Substitutions in a minibinder against a cyanobacterial L,D-transpeptidase

A tryptophan near the start of a short helix offers a broad aromatic surface on this L,D-transpeptidase from Cyanobacteriota. An 88-residue minibinder is modelled against the site. All structures and effects on binding described here are computed, not measured, and may be mistaken.

Target sequence: MQLRSLLLTAALGLGALATVPVQAETSIQISLKDRYLTLLDDGQVIGKYPVAIGAPESPTPAGSYAVTKMDPQPVYHKKGKVIAPGPNNPVGVRYVAYVQIGTGEYAIHGTAWPNWVKLRAAVSLGCIRMLNSDVIQVYNRIKVGTPVVVTN

Starting binder: QIFDPEPDDQTAETVVKSLKYLIKEQKEILKELKKSGKDGDKDEIRELKKILKKAAKEAVSIFEFYPDDDDDEELLEELLEIIEEYEQ

Here is the predicted structure of the unmutated complex.
């Protein structure tokens, strides 16, 4: 005798499952051993990109994380320098944060130094550096909440 | 403070350390390729040298980006030696 009870049952049965196809969500896997970032869509690899990782003294932390912040036009601010997004910006053309540990923020971002990335060098303070063209491809397929799993 | 890096917001000190690790790692790879002596490895050695030279030039531009430090001169000389060695 409760229309509210019948409506709840019908709505849950139809509406929630119908929107599940949009849940073919991307995820990010980063191998610190191989120094590659793999982009997955519903478990299928759709991209694999070389990355630079944290130096031995400032290692990239392994763990299971998720995208927390995205900036499509990161402006670099440090030591009185203001640098527009682009190939001369230390974080390049895109910035994707995925964990805050203490006051430190770890991110996937572009670079001003593409050949360090091509060498897959362990040279950063812990962020994952990508070629600018590669980070754009990743950026366009993810959102806040996209899983980021970092393994040794 | 040690856990307050803005990742990839490097200081001159962290750049120097990172470049030392880069140079050491890549020279070791080059040594192993030269020891193999295979003809296919000659092409890989050439490409690795080319990429390493470009990475060393990028490292020099990082020093220009960050403030000067007297302790950085040894590393800058080592970077310039890498560039000169591979310029042939």
């Amino acid at each position: 005798m409760q229309l509210r009870s019948l409506l709840l049952t019908a709505a849950l049965g139809l509406g929630a499952l119908a929107t599940v196809p949009v849940q073919a969500e991307t995820s990010i896997q980063i191998s610190l051993k191989d120094r590659y970032l793999t982009l997955l869509d519903d478990g299928q690899v759709i991209g694999k990109y070389p990355v630079a990782i944290g130096a031995p003294e400032s290692p990239t932390p392994a763990g299971s994380y998720a995208v927390t912040k995205m900036d499509p036009q990161p402006v670099y601010h440090k030591k009185g320098k203001v640098i527009a997004p682009g190939p001369n910006n230390p974080v390049g053309v895109r910035y994707v944060a995925y964990v805050q540990i203490g006051t430190g923020e770890y991110a996937i971002h572009g670079t001003a130094w593409p050949n360090w990335v091509k060498l897959r060098a362990a040279v950063s303070l812990g962020c994952i550096r990508m070629l600018n063209s590669d980070v754009i491809q990743v950026y366009n397929r993810i959102k806040v909440g996209t899983p980021v799993v970092v393994t040794n | 403070q040690i856990f307050d890096p803005e990742p990839d917001d490097q200081t001159a000190e962290t750049v120097v350390k990172s470049l030392k690790y880069l140079i050491k790692e890549q020279k070791e790879i080059l040594k192993e390729l030269k020891k193999s002596g295979k003809d296919g490895d000659k092409d890989e050695i050439r490409e690795l040298k080319k990429i390493l030279k470009k990475a060393a030039k990028e490292a020099v531009s990082i020093f220009e980006f960050y403030p000067d430090d007297d302790d950085d001169e040894e590393l800058l000389e080592e970077l310039l030696e890498i560039i000169e060695e591979y310029e042939q």

The binder's first two helices meet around that tryptophan, Trp116, while its N-terminal loop reaches toward target Cys127 and Arg129. Each mutant is made from and compared with the baseline, the best design so far.

1. T14V with E58Q is expected to reduce affinity greatly. In the baseline, binder Thr14 only grazes target Leu125, whereas Glu58 lies against target residues Trp113 to Trp116 and hydrogen-bonds to the backbone of Asn115 and Trp116. The mutant cannot be placed reliably. Loss of the glutamate is the likelier cause, although neither substitution is isolated.

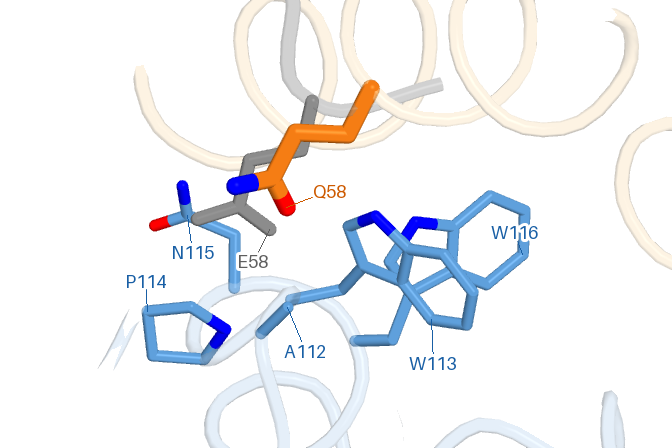
E58Q beside target Trp113, Asn115 and Trp116, with the old side chain gray, the new one orange and target residues blue. In every panel, a dashed line is a polar contact in that particular model; the text counts only contacts that most of the models share.

2. E58R alone is predicted to be strongly deleterious, leaving no dependable binding geometry. Binder Glu58 sits at the start of a target helix, where exposed backbone NH groups favor a negatively charged acceptor. Arginine, a positive donor, presumably cannot fill that role.

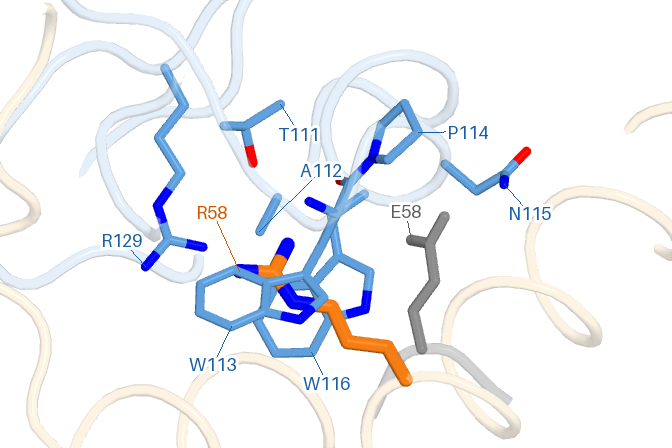
E58R, overlaid on the baseline pose, near target Trp113, Asn115, Trp116 and Arg129.

3. With F3I, L19Q and A59I, the modelled interaction gets much weaker. Binder Gln19 only brushes target Trp116, where leucine packed, while Ile59 keeps contact with the ring and Ile3 remains marginal. The binder shifts, and Glu58 loses its bond to the Trp116 backbone. Added polarity or crowding beside the tryptophan may be responsible.

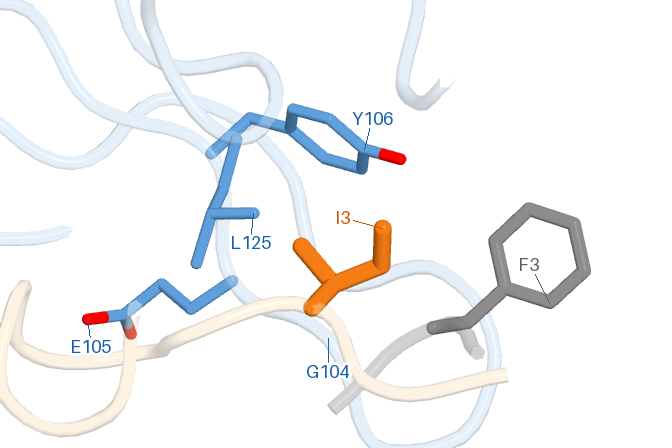
F3I near target Gly104, Glu105 and Tyr106, with the old binder overlaid on the new pose.

4. The D8E, I51Q mutant is expected to be a weaker binder. Asp8 of the binder hydrogen-bonds to target His109 and pairs with Arg129; glutamate retains neither contact despite its equal charge, suggesting that length matters. Binder Gln51 still rests on target Leu119, but the pose moves, and either substitution could contribute.

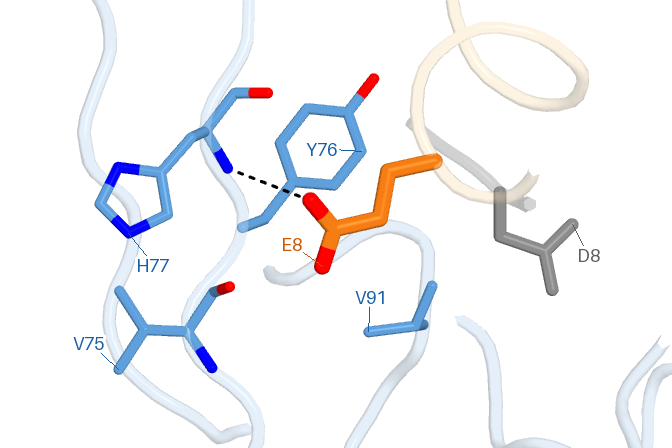
D8E near target Val75, Tyr76 and His77, with the old binder overlaid on the new pose.

5. Combining E58R and A59N is expected to reduce affinity sharply. No credible complex emerges, as with E58R alone. This masks any effect of replacing binder Ala59, which lies against target Trp116, with a polar amide.

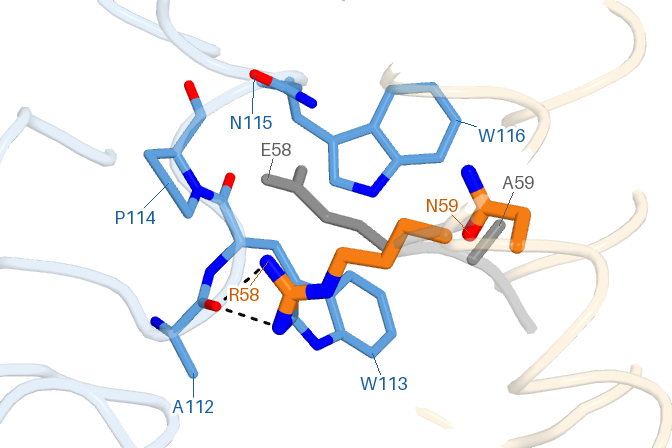
E58R and A59N beside target Trp113, Asn115 and Trp116.

6. F65I is predicted to be deleterious. Binder Phe65 nestles among target Tyr76, Lys81, Ile83 and Pro90, whereas isoleucine makes no lasting contact. The nearby bond from binder Ser61 to target Trp113 also disappears. A shorter, branched side chain probably cannot span this patch as the ring does.

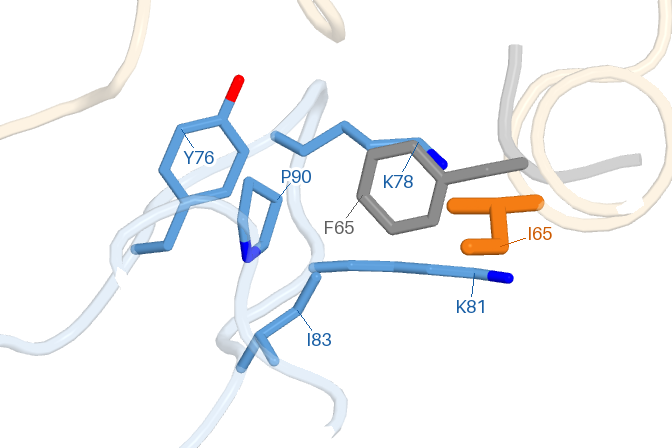
F65I among target Tyr76, Lys81, Ile83 and Pro90.

7. K17L is predicted to be roughly neutral and is not kept. The salt bridge from binder Lys17 to target Glu57 is lost, and leucine finds no partner in the shifted pose. That ion pair apparently contributes little overall.

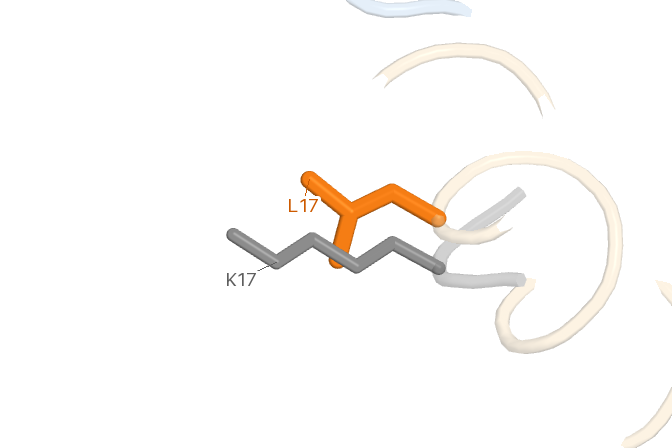
K17L, with the old binder overlaid on the new pose and no target residue close enough to draw.

8. With E58K, the modelled interaction gets far weaker. The hydrogen bonds of binder Glu58 give way to an uncertain placement. Lysine behaves like arginine, supporting the inference that positive charge suits this end of the target helix poorly.

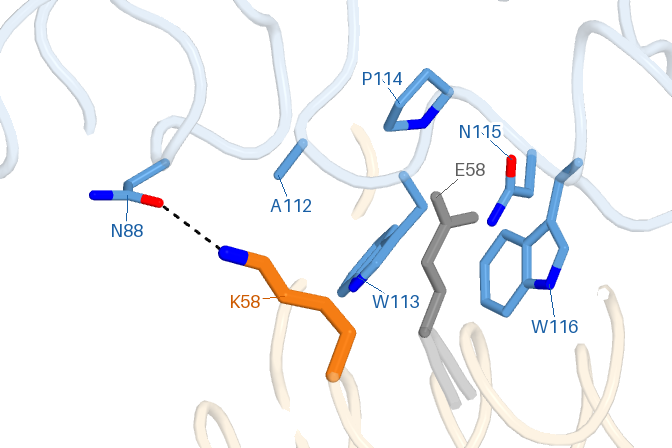
E58K near target Asn88, Trp113, Asn115 and Trp116.

9. I62M is expected to enhance affinity and becomes the baseline. Binder Met62 touches target Trp113 and Trp116, as isoleucine did, but its flexible, unbranched chain may fit the rings better. The binder's distant N-terminal loop also gains contacts with target Asp71, Val91 and Tyr95.

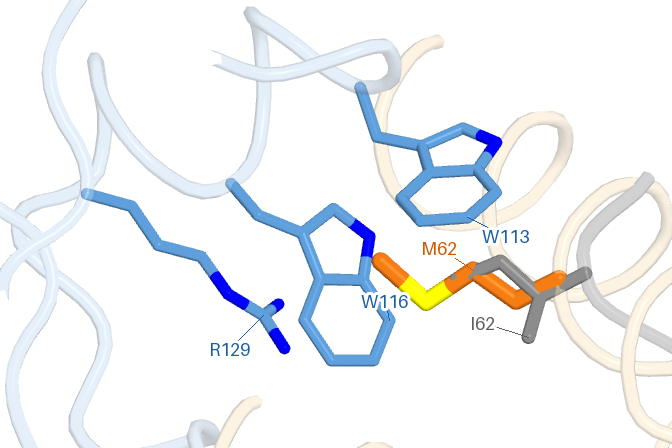
I62M beside target Trp113, Trp116 and Arg129.

10. E6L with E58Q is expected to give a weaker binder. Leu6 gives up binder Glu6's salt bridge to target Arg129 and its bond to the Leu125 backbone. Binder Gln58 still bonds to target Asn115 but no longer to Trp116, so the amide seems only a partial substitute for the carboxylate. Both losses may matter.

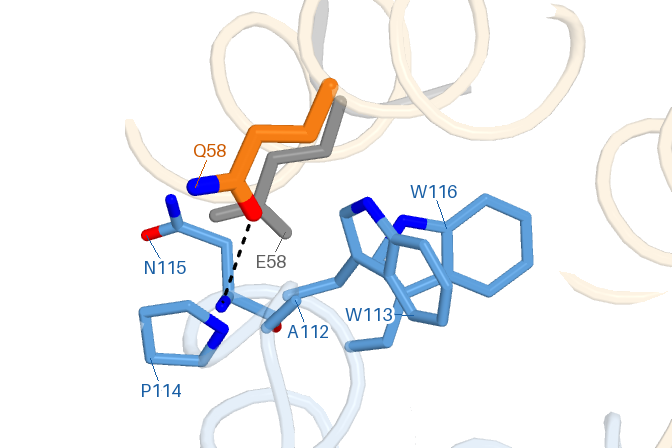
E58Q beside target Trp113, Pro114, Asn115 and Trp116.

11. Together, I2Y, S18Y and M62Y are predicted to be highly deleterious. In a shifted pose, binder position 2 leaves target His77, position 18 loses its bond to the target Val123 backbone, and positions 18 and 62 both lose target Trp116. Tyrosine may be too bulky at these helical sites, although the effects cannot be separated.

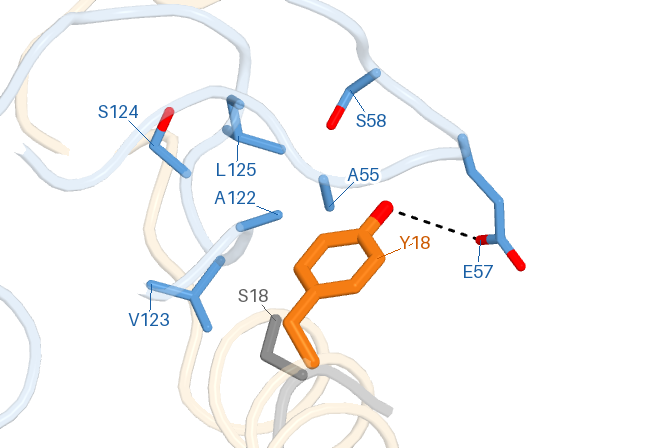
S18Y near target Ala55, Ala122, Val123 and Leu125.

12. With D4E, P5G and L52I, the modelled interaction gets stronger, and all three are carried forward. Binder Ile52 settles against target Leu119, which leucine only skimmed in the baseline. However, Glu4 and Gly5 give up contacts with target Tyr76, Lys78, Val91 and Tyr95, so the contacts do not fully explain the gain.

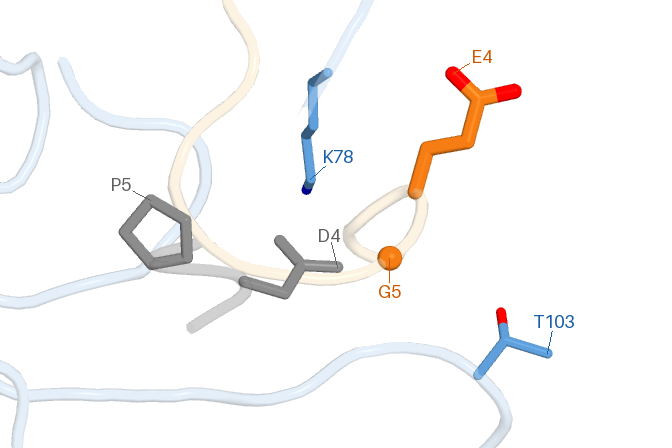
P5G and D4E near target Lys78 and Thr103, with the old binder overlaid on the new pose.

13. The D9Y, E58Y mutant is expected to be a much weaker binder, with no trustworthy pose. It removes both binder Asp9, which engages target Tyr76 and Lys78, and the Glu58 carboxylate. Large, neutral rings probably reproduce neither set of polar contacts.

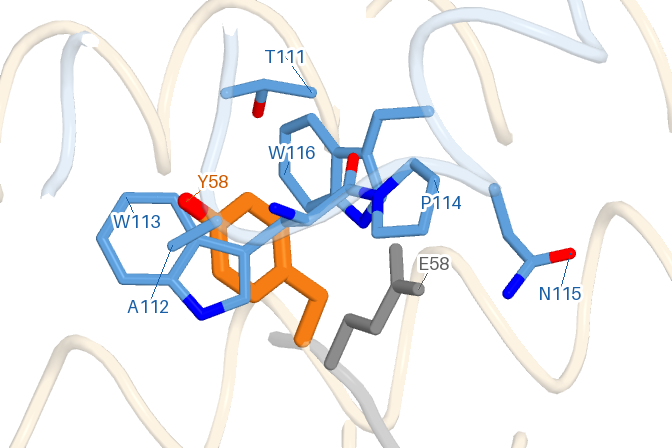
E58Y, overlaid on the baseline pose, beside target Trp113, Asn115 and Trp116.

14. S18G with F65A is expected to reduce affinity severely. Binder Gly18 lacks the hydroxyl that can bond to the target Val123 backbone. Ala65 keeps a backbone bond to target Lys81 but none of the phenylalanine's packing. The binder moves, breaking the salt bridge between its Glu25 and target Arg35.

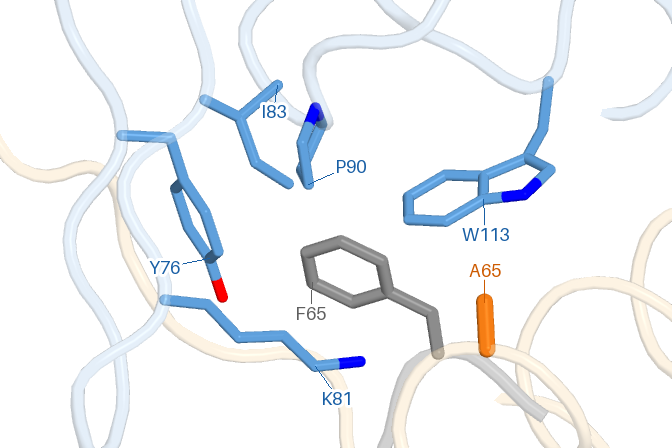
F65A among target Tyr76, Lys81, Ile83, Pro90 and Trp113.

15. D9L with L19M is predicted to be deleterious. Binder position 9 trades a hydrogen bond to target Tyr76 and a salt bridge to Lys78 for contact with Trp113. Binder Met19, like leucine, scarcely reaches target Trp116, so the lost polar contacts are the more plausible cause.

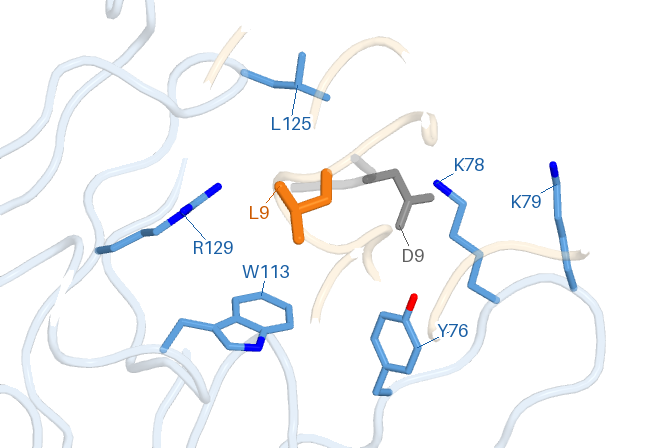
D9L near target Tyr76, Lys78 and Trp113.

16. With F65A alone, the modelled interaction gets far weaker, and no reliable pose remains. A methyl group presumably cannot cover the target surface formed by Tyr76, Lys81, Ile83, Pro90 and Trp113. Like F65I, this points to a need for the binder's large ring.

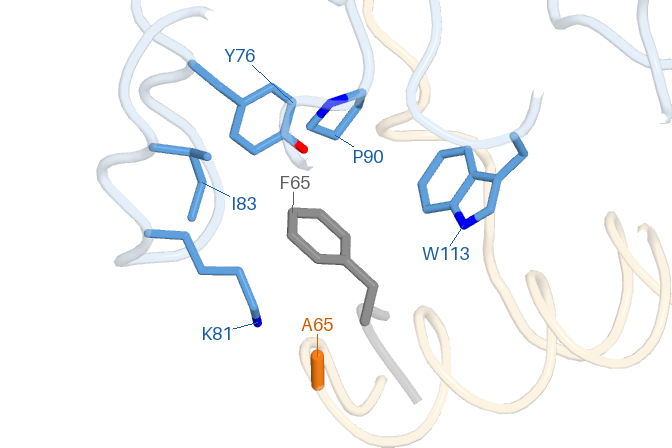
F65A, overlaid on the baseline pose, near target Tyr76, Ile83, Pro90 and Trp113.

17. P7K with L19F is expected to enhance affinity, and both are kept. Binder Phe19 packs against target Trp116, where leucine made only glancing contact. Binder position 7 moves from target Tyr76, Val91 and Tyr95 to Gly104, Glu105, Tyr106 and Cys127, while the binder's Gln10 and Thr14 gain contact with target Leu125. Fuller packing, the repositioned loop or both may account for the gain.

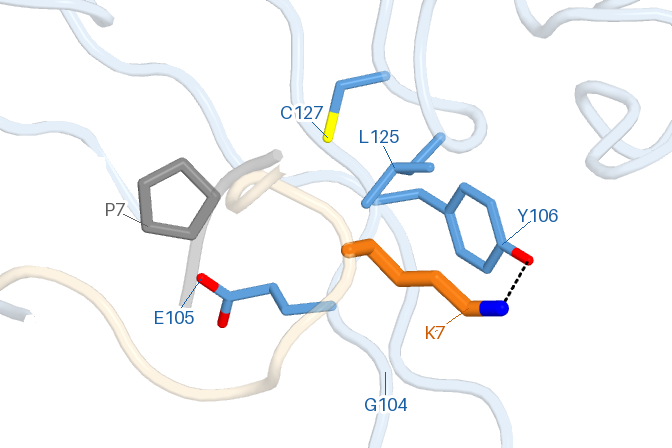
P7K near target Gly104, Glu105, Tyr106 and Cys127, with the old binder overlaid on the new pose.

Mutant 17 is the best design overall, carrying D4E, P5G, P7K, L19F, L52I and I62M. Its interface is modelled with confidence, and it is expected to be a far stronger binder than the starting design.

Final binder: QIFEGEKDDQTAETVVKSFKYLIKEQKEILKELKKSGKDGDKDEIRELKKIIKKAAKEAVSMFEFYPDDDDDEELLEELLEIIEEYEQ

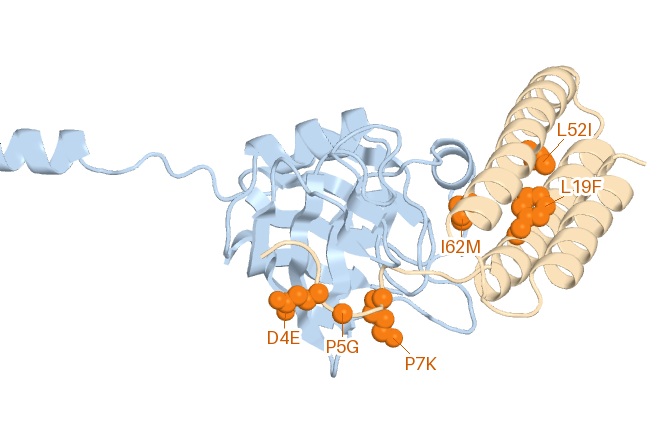
The final complex, with the target pale blue, the binder pale orange and side chains that differ from the start as orange spheres.

The predictions favor a binder with glutamate at position 58, bonding to the backbone of target Asn115 and Trp116, and phenylalanine at 65, covering the patch around target Tyr76 and Pro90. Between them, flexible methionine at 62 suits target Trp113 and Trp116. Single substitutions support each of these choices.

Less directly, combined substitutions point to hydrophobic packing from binder Phe19 and Ile52 onto target Trp116 and Leu119, a small hydrogen-bonding serine at 18, and aspartates at 8 and 9. The changes to avoid are positive charge at 58, smaller aliphatic side chains at 65 and, more tentatively, neutral replacements at 58, a polar residue at 19 or tyrosine at 18 and 62.